Researcher: The target is a universal stress protein from Pseudomonadota: MNHPVKEILVPVDGSDNANRAVKFAAGMAAALGVPMRLFYVFPAASVEVIGMAGMSRDDIDHAAQAAAQRAFDKTREALGDDAPKDIEEETSIGDPAEEIVRYAEDDPGVMVIMGRRGLSRMKSLVLGSVSDKVSRHAKSPVTIIT

The starting design is a 66-residue minibinder: RRTRETDNGIRIEIDITRLSDDEYDVRARVSSPYETAIERGTGPREVILTILHAAYVFAKLFAARQ

Computed backbone of the complex, before any changes:
């Protein structure tokens, strides 16, 4: 059975590298005539820190949604007037690489387009840990924009 | 392994490896002086067409930035 591309999945974190990738992802989505989905993963390590501080589950959920909204807002700001009309938003909690790989396995027809690095400050890095793991482990097509 | 350069100076490099009867590892690199897209897909032979098509779309997108 053929699995043509049905959507472009774009992991985002609000960084400049992620924002560059989203611009080309929007171009790809338009060229293929498919929707684009922004995907934010709230790190599981952050959940552990919040829990150790004695904060409630509601506090965790609020923090995750606030972080996701900030990343989505920065993404939409970077796209500006070129933003596709049908941008979907998805949030998950967990290890970023594992959640992205899992999404691609669960949803046939996904193409992942992402940046080489997220919020890394090291200018000599070739790949960030998330993009390296996704590229190595995803069963769907993956494109890294550098 | 194949390499191609477009009239606009966009380089397309493609590497296809057959893993089993209908399982391929396909990699492509589309580069300009400003941008590089590094693509990978693993799966049945349809993944070859998927990666090739995406490579040509990225080449056009990179050319539009000149």
């Amino acid at each position: 059975m053929n699995h043509p591309v049905k959507e472009i999945l774009v992991p985002v974190d609000g960084s400049d590298n992620a924002n560059r990738a989203v611009k080309f992802a929007a171009g790809m989505a338009a060229a293929l005539g498919v929707p684009m989905r922004l995907f934010y993963v709230f790190p599981a390590a952050s959940v552990e820190v919040i829990g150790m501080a004695g904060m409630s589950r509601d506090d965790i959920d609020h923090a995750a949604q606030a972080a996701a909204q900030r990343a989505f807002d920065k993404t939409r700001e970077a796209l500006g007037d070129d933003a596709p009309k049908d941008i979907e938003e998805e949030t998950s909690i967990g290890d970023p690489a594992e959640e992205i790989v899992r999404y691609a396995e669960d949803d046939p027809g996904v193409m992942v387009i992402m940046g080489r690095r997220g919020l890394s400050r090291m200018k000599s890095l070739v790949l960030g840990s998330v993009s390296d793991k996704v590229s190595r482990h995803a069963k769907s097509p993956v494109t890294i924009i550098t | 392994r194949r390499t191609r350069e477009t009239d606009n100076g966009i380089r397309i490099e493609i590497d296809i490896t057959r893993l089993s009867d209908d399982e391929y590892d396909v990699r492509a690199r589309v580069s300009s002086p400003y941008e590089t897209a590094i693509e990978r897909g693993t799966g049945p032979r349809e993944v070859i067409l998927t990666i090739l098509h995406a490579a040509y779309v990225f080449a056009k997108l990179f050319a539009a930035r000149q």

Where do they meet?

Modeller: The structures and binding effects discussed here are all computed, not measured. The binder's fourth strand pairs with a target strand, with binder Thr36, Ile38 and Arg40 making backbone hydrogen bonds to target Thr146, Ile144 and Val142. Beside it, the binder's helix lays Val57, Phe58, Leu61 and Phe62 over a largely nonpolar patch that includes target Phe24, Met28, Ala31 and Ile145. Binder Glu35 forms a salt bridge with target Arg20.

Researcher: What does p.Glu39Leu/p.Arg40Leu do in the binder's pairing strand?

Modeller: It is computed to be unfavorable. Leu39 rests on target Thr143 as glutamate does. Leu40 keeps the backbone pairing but only touches target Ser135, whose backbone the arginine hydrogen-bonds. That lost bond may be the cost, though the two changes are not separated.

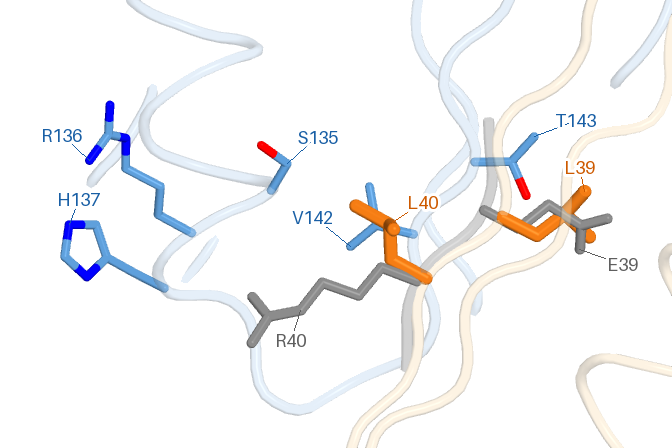
Binder p.Glu39Leu/p.Arg40Leu near target Ser135, Val142 and Thr143, with old side chains gray, new ones orange and target residues blue. In every panel, a dashed line is a polar contact in that particular model; the text goes by what most predictions agree on, which may be fewer bonds.

Researcher: And p.Leu49Asp, in the helix?

Modeller: The calculation favors it, so it becomes the running best. Leu49 has no lasting contact with the target, whereas Asp49 lies against target Met1. A carboxylate may suit this spot near the target's amino terminus better than a greasy side chain.

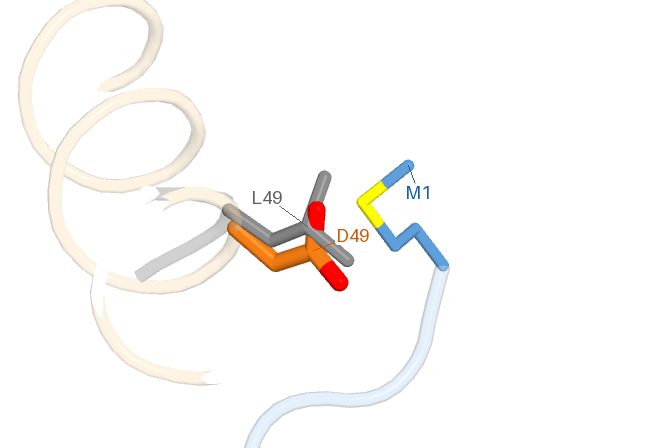
Binder p.Leu49Asp beside target Met1.

Researcher: How about p.Phe58Tyr/p.Lys60Leu in the same helix?

Modeller: That is predicted to be very harmful. In the running best, Phe58 nestles among target Met28, Ile113, Thr143 and Ile145, while Lys60 has no steady partner. The candidate cannot be placed reliably on the target. Burying a hydroxyl in that nonpolar patch is a plausible cause, but Leu60 may contribute.

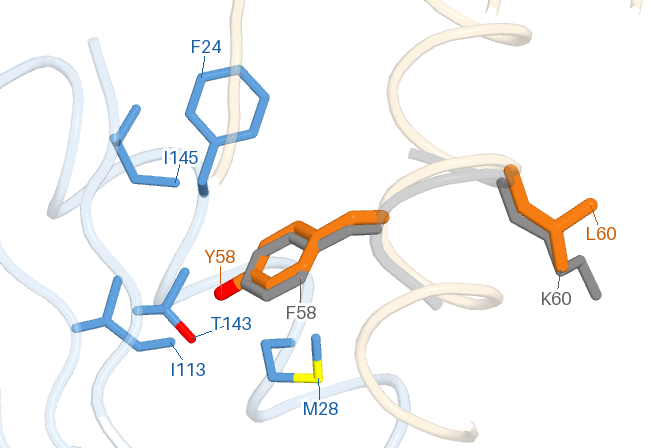
Binder p.Phe58Tyr/p.Lys60Leu with target Met28, Ile113, Thr143 and Ile145.

Researcher: What about p.Glu35Asp/p.Arg40Lys, which keeps both strand charges?

Modeller: It is computed to be favorable, and both changes carry forward. Glu35 touches target Phe24 but, in the running best, lacks its starting salt bridge to target Arg20. Asp35 makes both contacts. Lys40 keeps arginine's hydrogen bonds to target Ser135 and Val142. The regained bridge could explain the gain, although neither change appears alone.

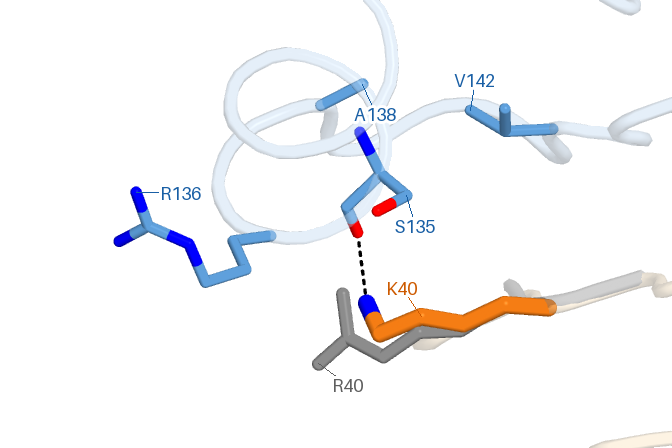
Binder p.Arg40Lys near target Ser135 and Val142.

Researcher: How does p.Glu39Met/p.Phe62Asn fare?

Modeller: It is strongly disfavored by the calculation. Met39 still lies on target Thr143, but Asn62 gives up the helix phenylalanine's contact with target Phe24. Contacts gained elsewhere, including binder Phe58 with that same Phe24, do not compensate. I suspect the lost aromatic packing, without being able to clear Met39.

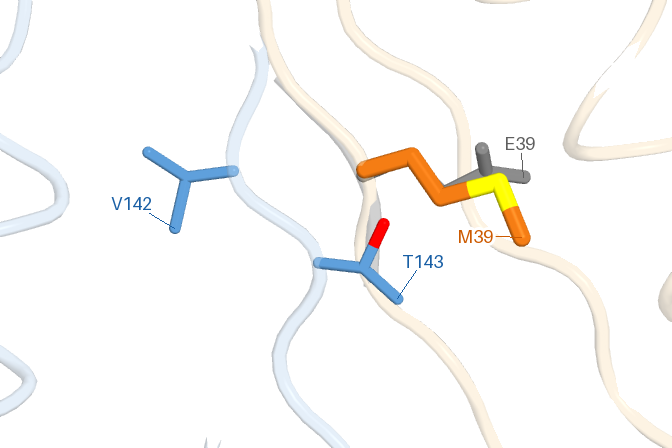
Binder p.Glu39Met beside target Val142 and Thr143.

Researcher: And the strand neighbors, p.Ile38Val/p.Glu39Tyr?

Modeller: They are computed to be highly unfavorable. The running best pairs Ile38 with target Ile144 and sets Glu39 against target Thr143, but this candidate has no dependable binding arrangement. Tyrosine might be too bulky there, though there are no new contacts to confirm it.

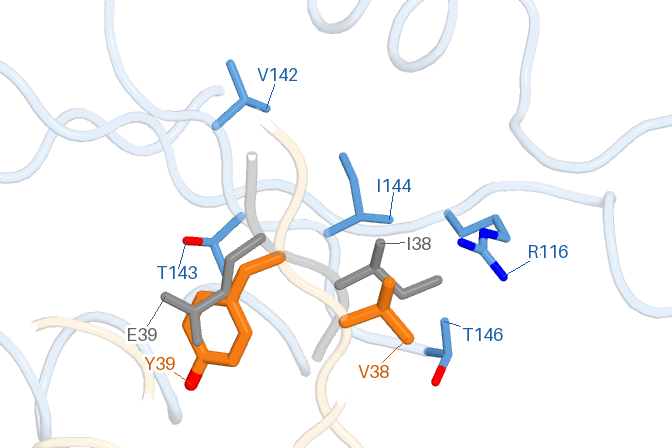
Binder p.Ile38Val/p.Glu39Tyr with target Thr143 and Ile144.

Researcher: What happens with p.Thr50Trp in the helix?

Modeller: It is predicted to be very harmful. Thr50 only grazes target Val5, Met111 and Pro141. Tryptophan reaches target Met1, Pro4 and Pro141, while binder Ala54 loses its contact with target Met28. The large ring seems to prop the helix away from its seat.

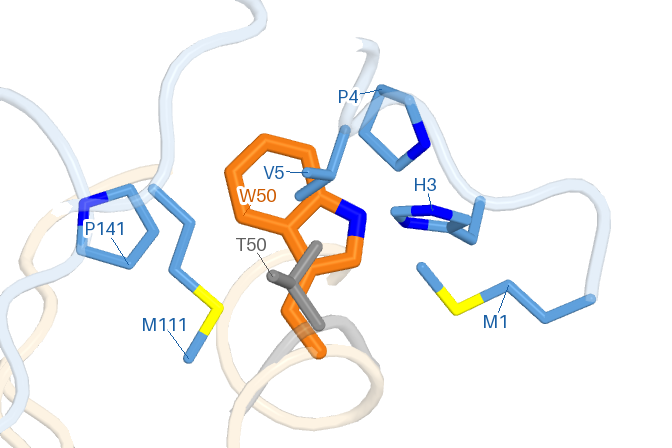
Binder p.Thr50Trp among target Met1, Pro4, Val5, Met111 and Pro141.

Researcher: What of p.Lys40Gln/p.Phe58Lys?

Modeller: The calculation strongly disfavors it and finds no trustworthy placement. Lys58 would put a charge where phenylalanine fits against target Met28, Ile113 and Ile145, which is probably costly. Replacing Lys40, with its bond to target Ser135, could add to the damage.

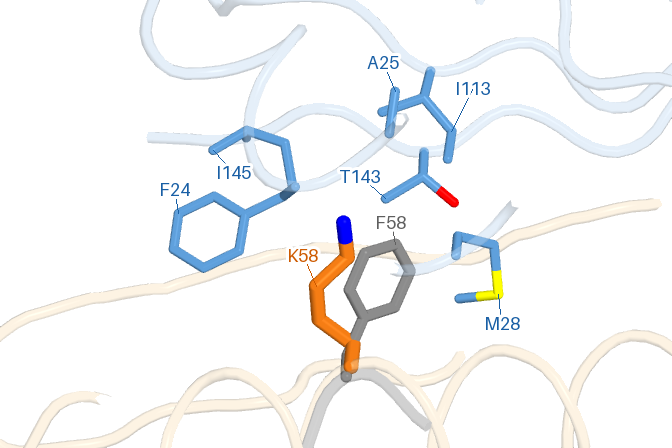
Binder p.Phe58Lys, overlaid on the earlier design's pose, with target Met28, Ile113 and Ile145.

Researcher: And p.Ile38Asp/p.Gly41Phe/p.Val57Ile, spanning strand and helix?

Modeller: That candidate is computed to be highly unfavorable, with no convincing complex. Beforehand, Ile38 pairs with target Ile144, Gly41 brushes target Pro141, and Val57 covers target Met28 and Ala31. This result alone cannot tell us which change is responsible.

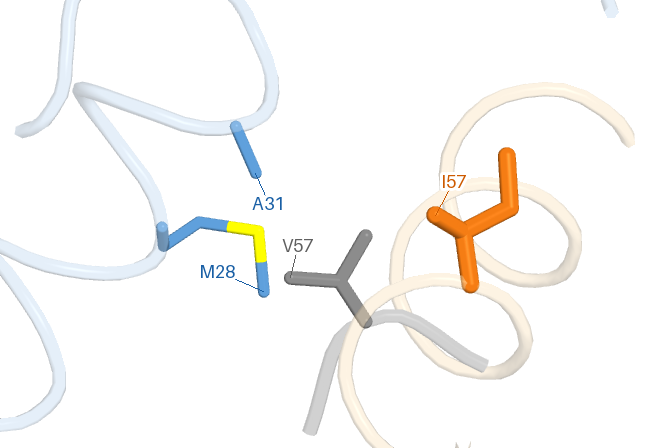
Binder p.Val57Ile, overlaid on the earlier design's pose, beside target Met28 and Ala31.

Researcher: How does p.Tyr34Lys/p.Thr36Ile/p.Ile38Asp do?

Modeller: It is predicted to be helpful, and all three changes join the running best. In the loop, Tyr34 scarcely reaches target Thr146, whereas Lys34 hydrogen-bonds through its backbone to target Arg20. Ile36 and Asp38 preserve the backbone pairing with target Thr146 and Ile144. The new loop bond or isoleucine's preference for strands might help, but the credit cannot be divided. Asp38 is evidently tolerated in this setting.

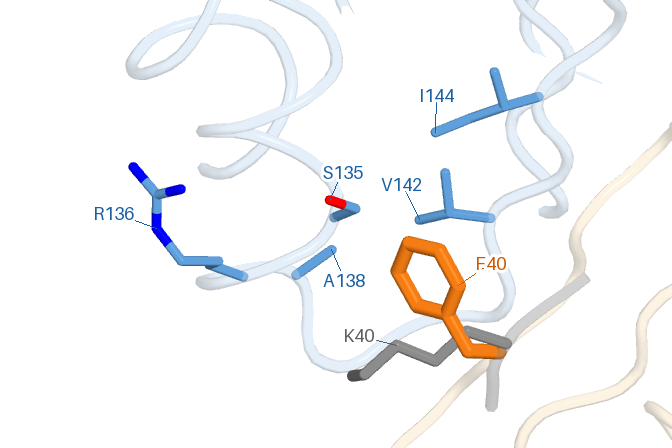
Researcher: Before those three changes are added, what does p.Lys40Phe/p.Leu61Thr do?

Modeller: That candidate comes just ahead of them, and against the running best at that point it is predicted to be very harmful. No reliable complex emerges. It removes both the lysine that bonds to target Ser135 and the leucine covering target Phe24 and Gly27, and either loss could matter. The design that goes forward keeps Lys40 and Leu61, with Lys34, Ile36 and Asp38.

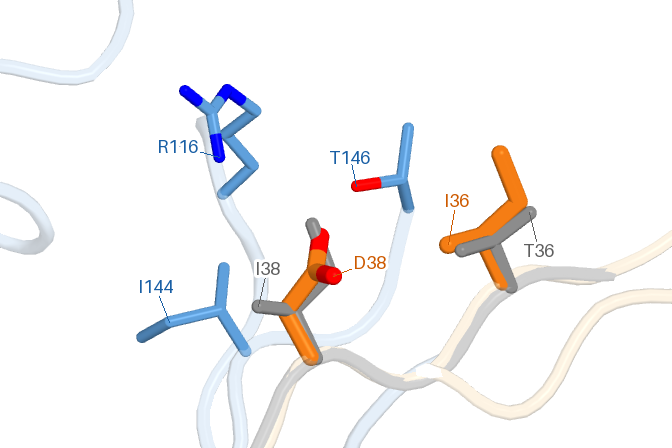
Binder p.Thr36Ile/p.Ile38Asp near target Arg116, Ile144 and Thr146.

Researcher: What does p.Gly41Phe do alone?

Modeller: It is strongly disfavored by the calculation, and the binder's position becomes uncertain. Gly41 lies close to target Pro141, so there may be no room for a ring, or the strand may need glycine's flexibility. This change could also account for the earlier three-change candidate that contains it.

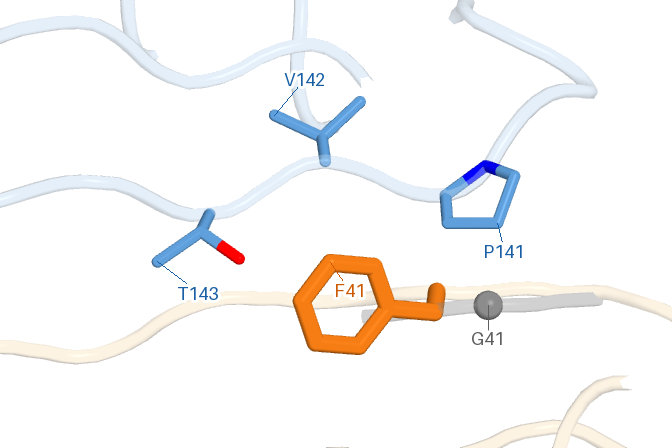
Binder p.Gly41Phe, overlaid on the earlier design's pose, near target Pro141, Val142 and Thr143.

Researcher: And p.Asp35Trp/p.Asp38Ser in the strand?

Modeller: It is computed to be unfavorable. Trp35 leans on target Arg20 and Phe24 but cannot make aspartate's salt bridge, while Ser38 still pairs with target Ile144. Binder Arg65 no longer sits near the like-charged target Arg20, yet that relief is not enough. The missing bridge is a likely reason, though Ser38 may share the blame.

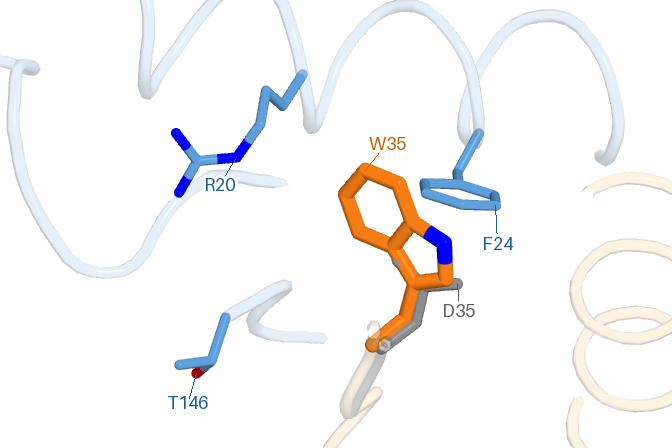
Binder p.Asp35Trp with target Arg20, Phe24 and Thr146.

Researcher: How about p.Gly41Phe/p.Leu52Ala?

Modeller: The pair is predicted to be very harmful, again without a credible placement. Leu52, in the helix, has no persistent target contact, and trimming it does not rescue the phenylalanine introduced near target Pro141.

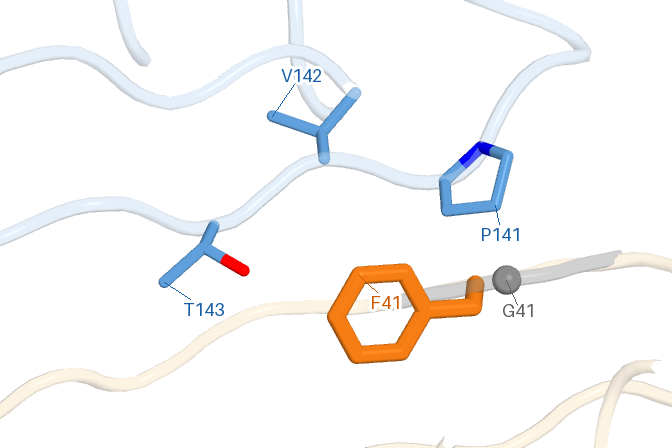
Binder p.Gly41Phe from this candidate, superimposed on the earlier design's pose, beside target Pro141, Val142 and Thr143.

Researcher: What comes of p.Glu39Val/p.Val57Ile?

Modeller: It is predicted to be harmless but no improvement, so the running best stands. Val39 keeps the contact with target Thr143. Ile57 adds target Leu32 to valine's partners, target Met28 and Ala31. Binder Ile51 gains target Pro141 while binder Ala54 loses target Met28, so the shifts may cancel.

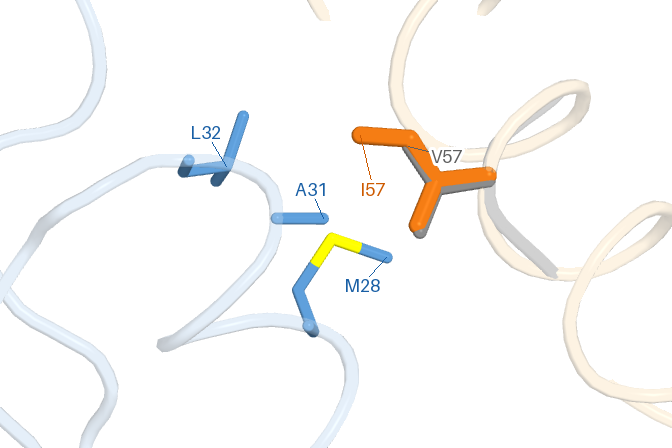
Binder p.Val57Ile against target Met28, Ala31 and Leu32.

Researcher: And p.Asp7Leu/p.Glu39Thr?

Modeller: This candidate is favored by the calculation and becomes the running best. Thr39 hydrogen-bonds to target Thr143, where glutamate merely rests, and binder Ala54 gains a contact with target Met111. Position 7, in the binder's first strand, has no regular target contact either way. That points toward the short, strand-friendly threonine, although an indirect effect of Leu7 remains possible.

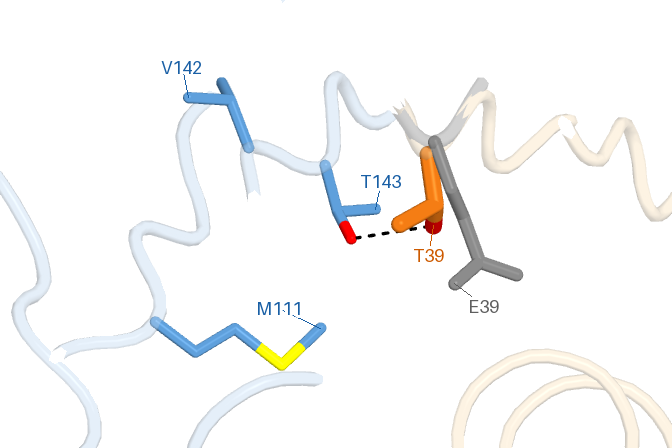
Binder p.Glu39Thr near target Met111, Val142 and Thr143.

Researcher: What does p.Val57Ile do by itself?

Modeller: It is computed to be about neutral and is not kept. Ile57 again extends to target Leu32, but binder His53 loses that residue and binder Phe58 loses target Ile145. The extra carbon appears to redistribute the packing without improving it.

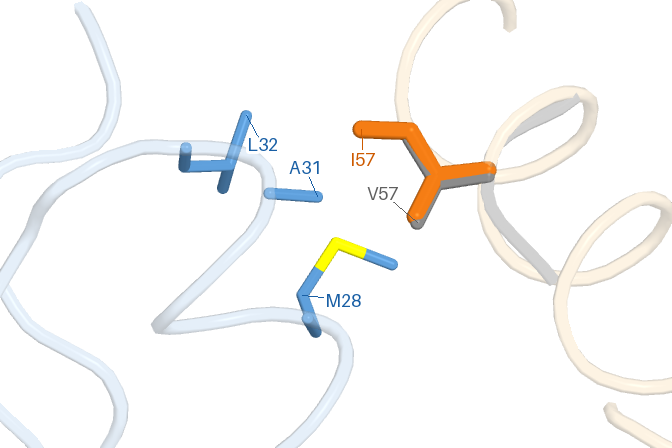
Binder p.Val57Ile beside target Met28, Ala31 and Leu32.

Researcher: Which design comes out best overall?

Modeller: It carries p.Asp7Leu/p.Tyr34Lys/p.Glu35Asp/p.Thr36Ile/p.Ile38Asp/p.Glu39Thr/p.Arg40Lys/p.Leu49Asp. The calculation strongly favors it over the start and predicts its interface with confidence. Its sequence is: RRTRETLNGIRIEIDITRLSDDEYDVRARVSSPKDIADTKGTGPREVIDTILHAAYVFAKLFAARQ

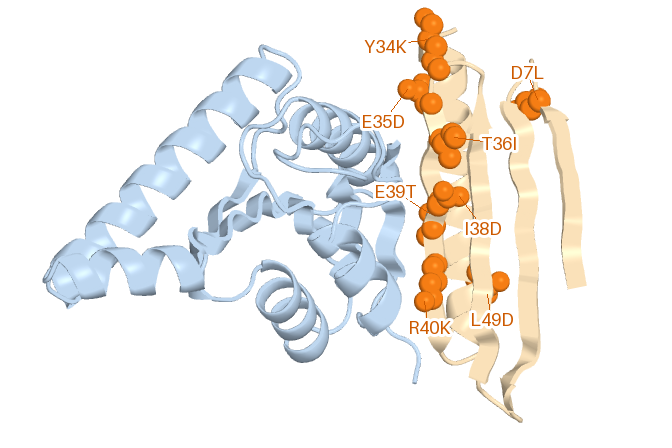
The whole final complex, with the target pale blue, the binder pale orange and side chains that differ from the start as orange spheres.

Researcher: So what does this target want from a binder?

Modeller: The predictions favor a strand whose backbone at positions 36, 38 and 40 pairs with target Thr146, Ile144 and Val142. Along it, they favor polar side chains with specific partners: Asp35 for target Arg20, Thr39 for target Thr143 and Lys40 for the backbone of target Ser135. Each of those arrives alongside another change, whereas Asp49, near the target's amino terminus, is favored on its own.

On the helix, the favored designs keep a nonpolar face, with Ala54, Val57 and Phe58 around target Met28, and Leu61 and Phe62 on target Phe24. Candidates that put more polar residues at 58, 61 or 62 are strongly disfavored, though each carries a second change. The clearest things to avoid are phenylalanine in place of binder Gly41 and tryptophan in place of binder Thr50. Both positions touch the target only lightly, yet the predictions favor keeping them small.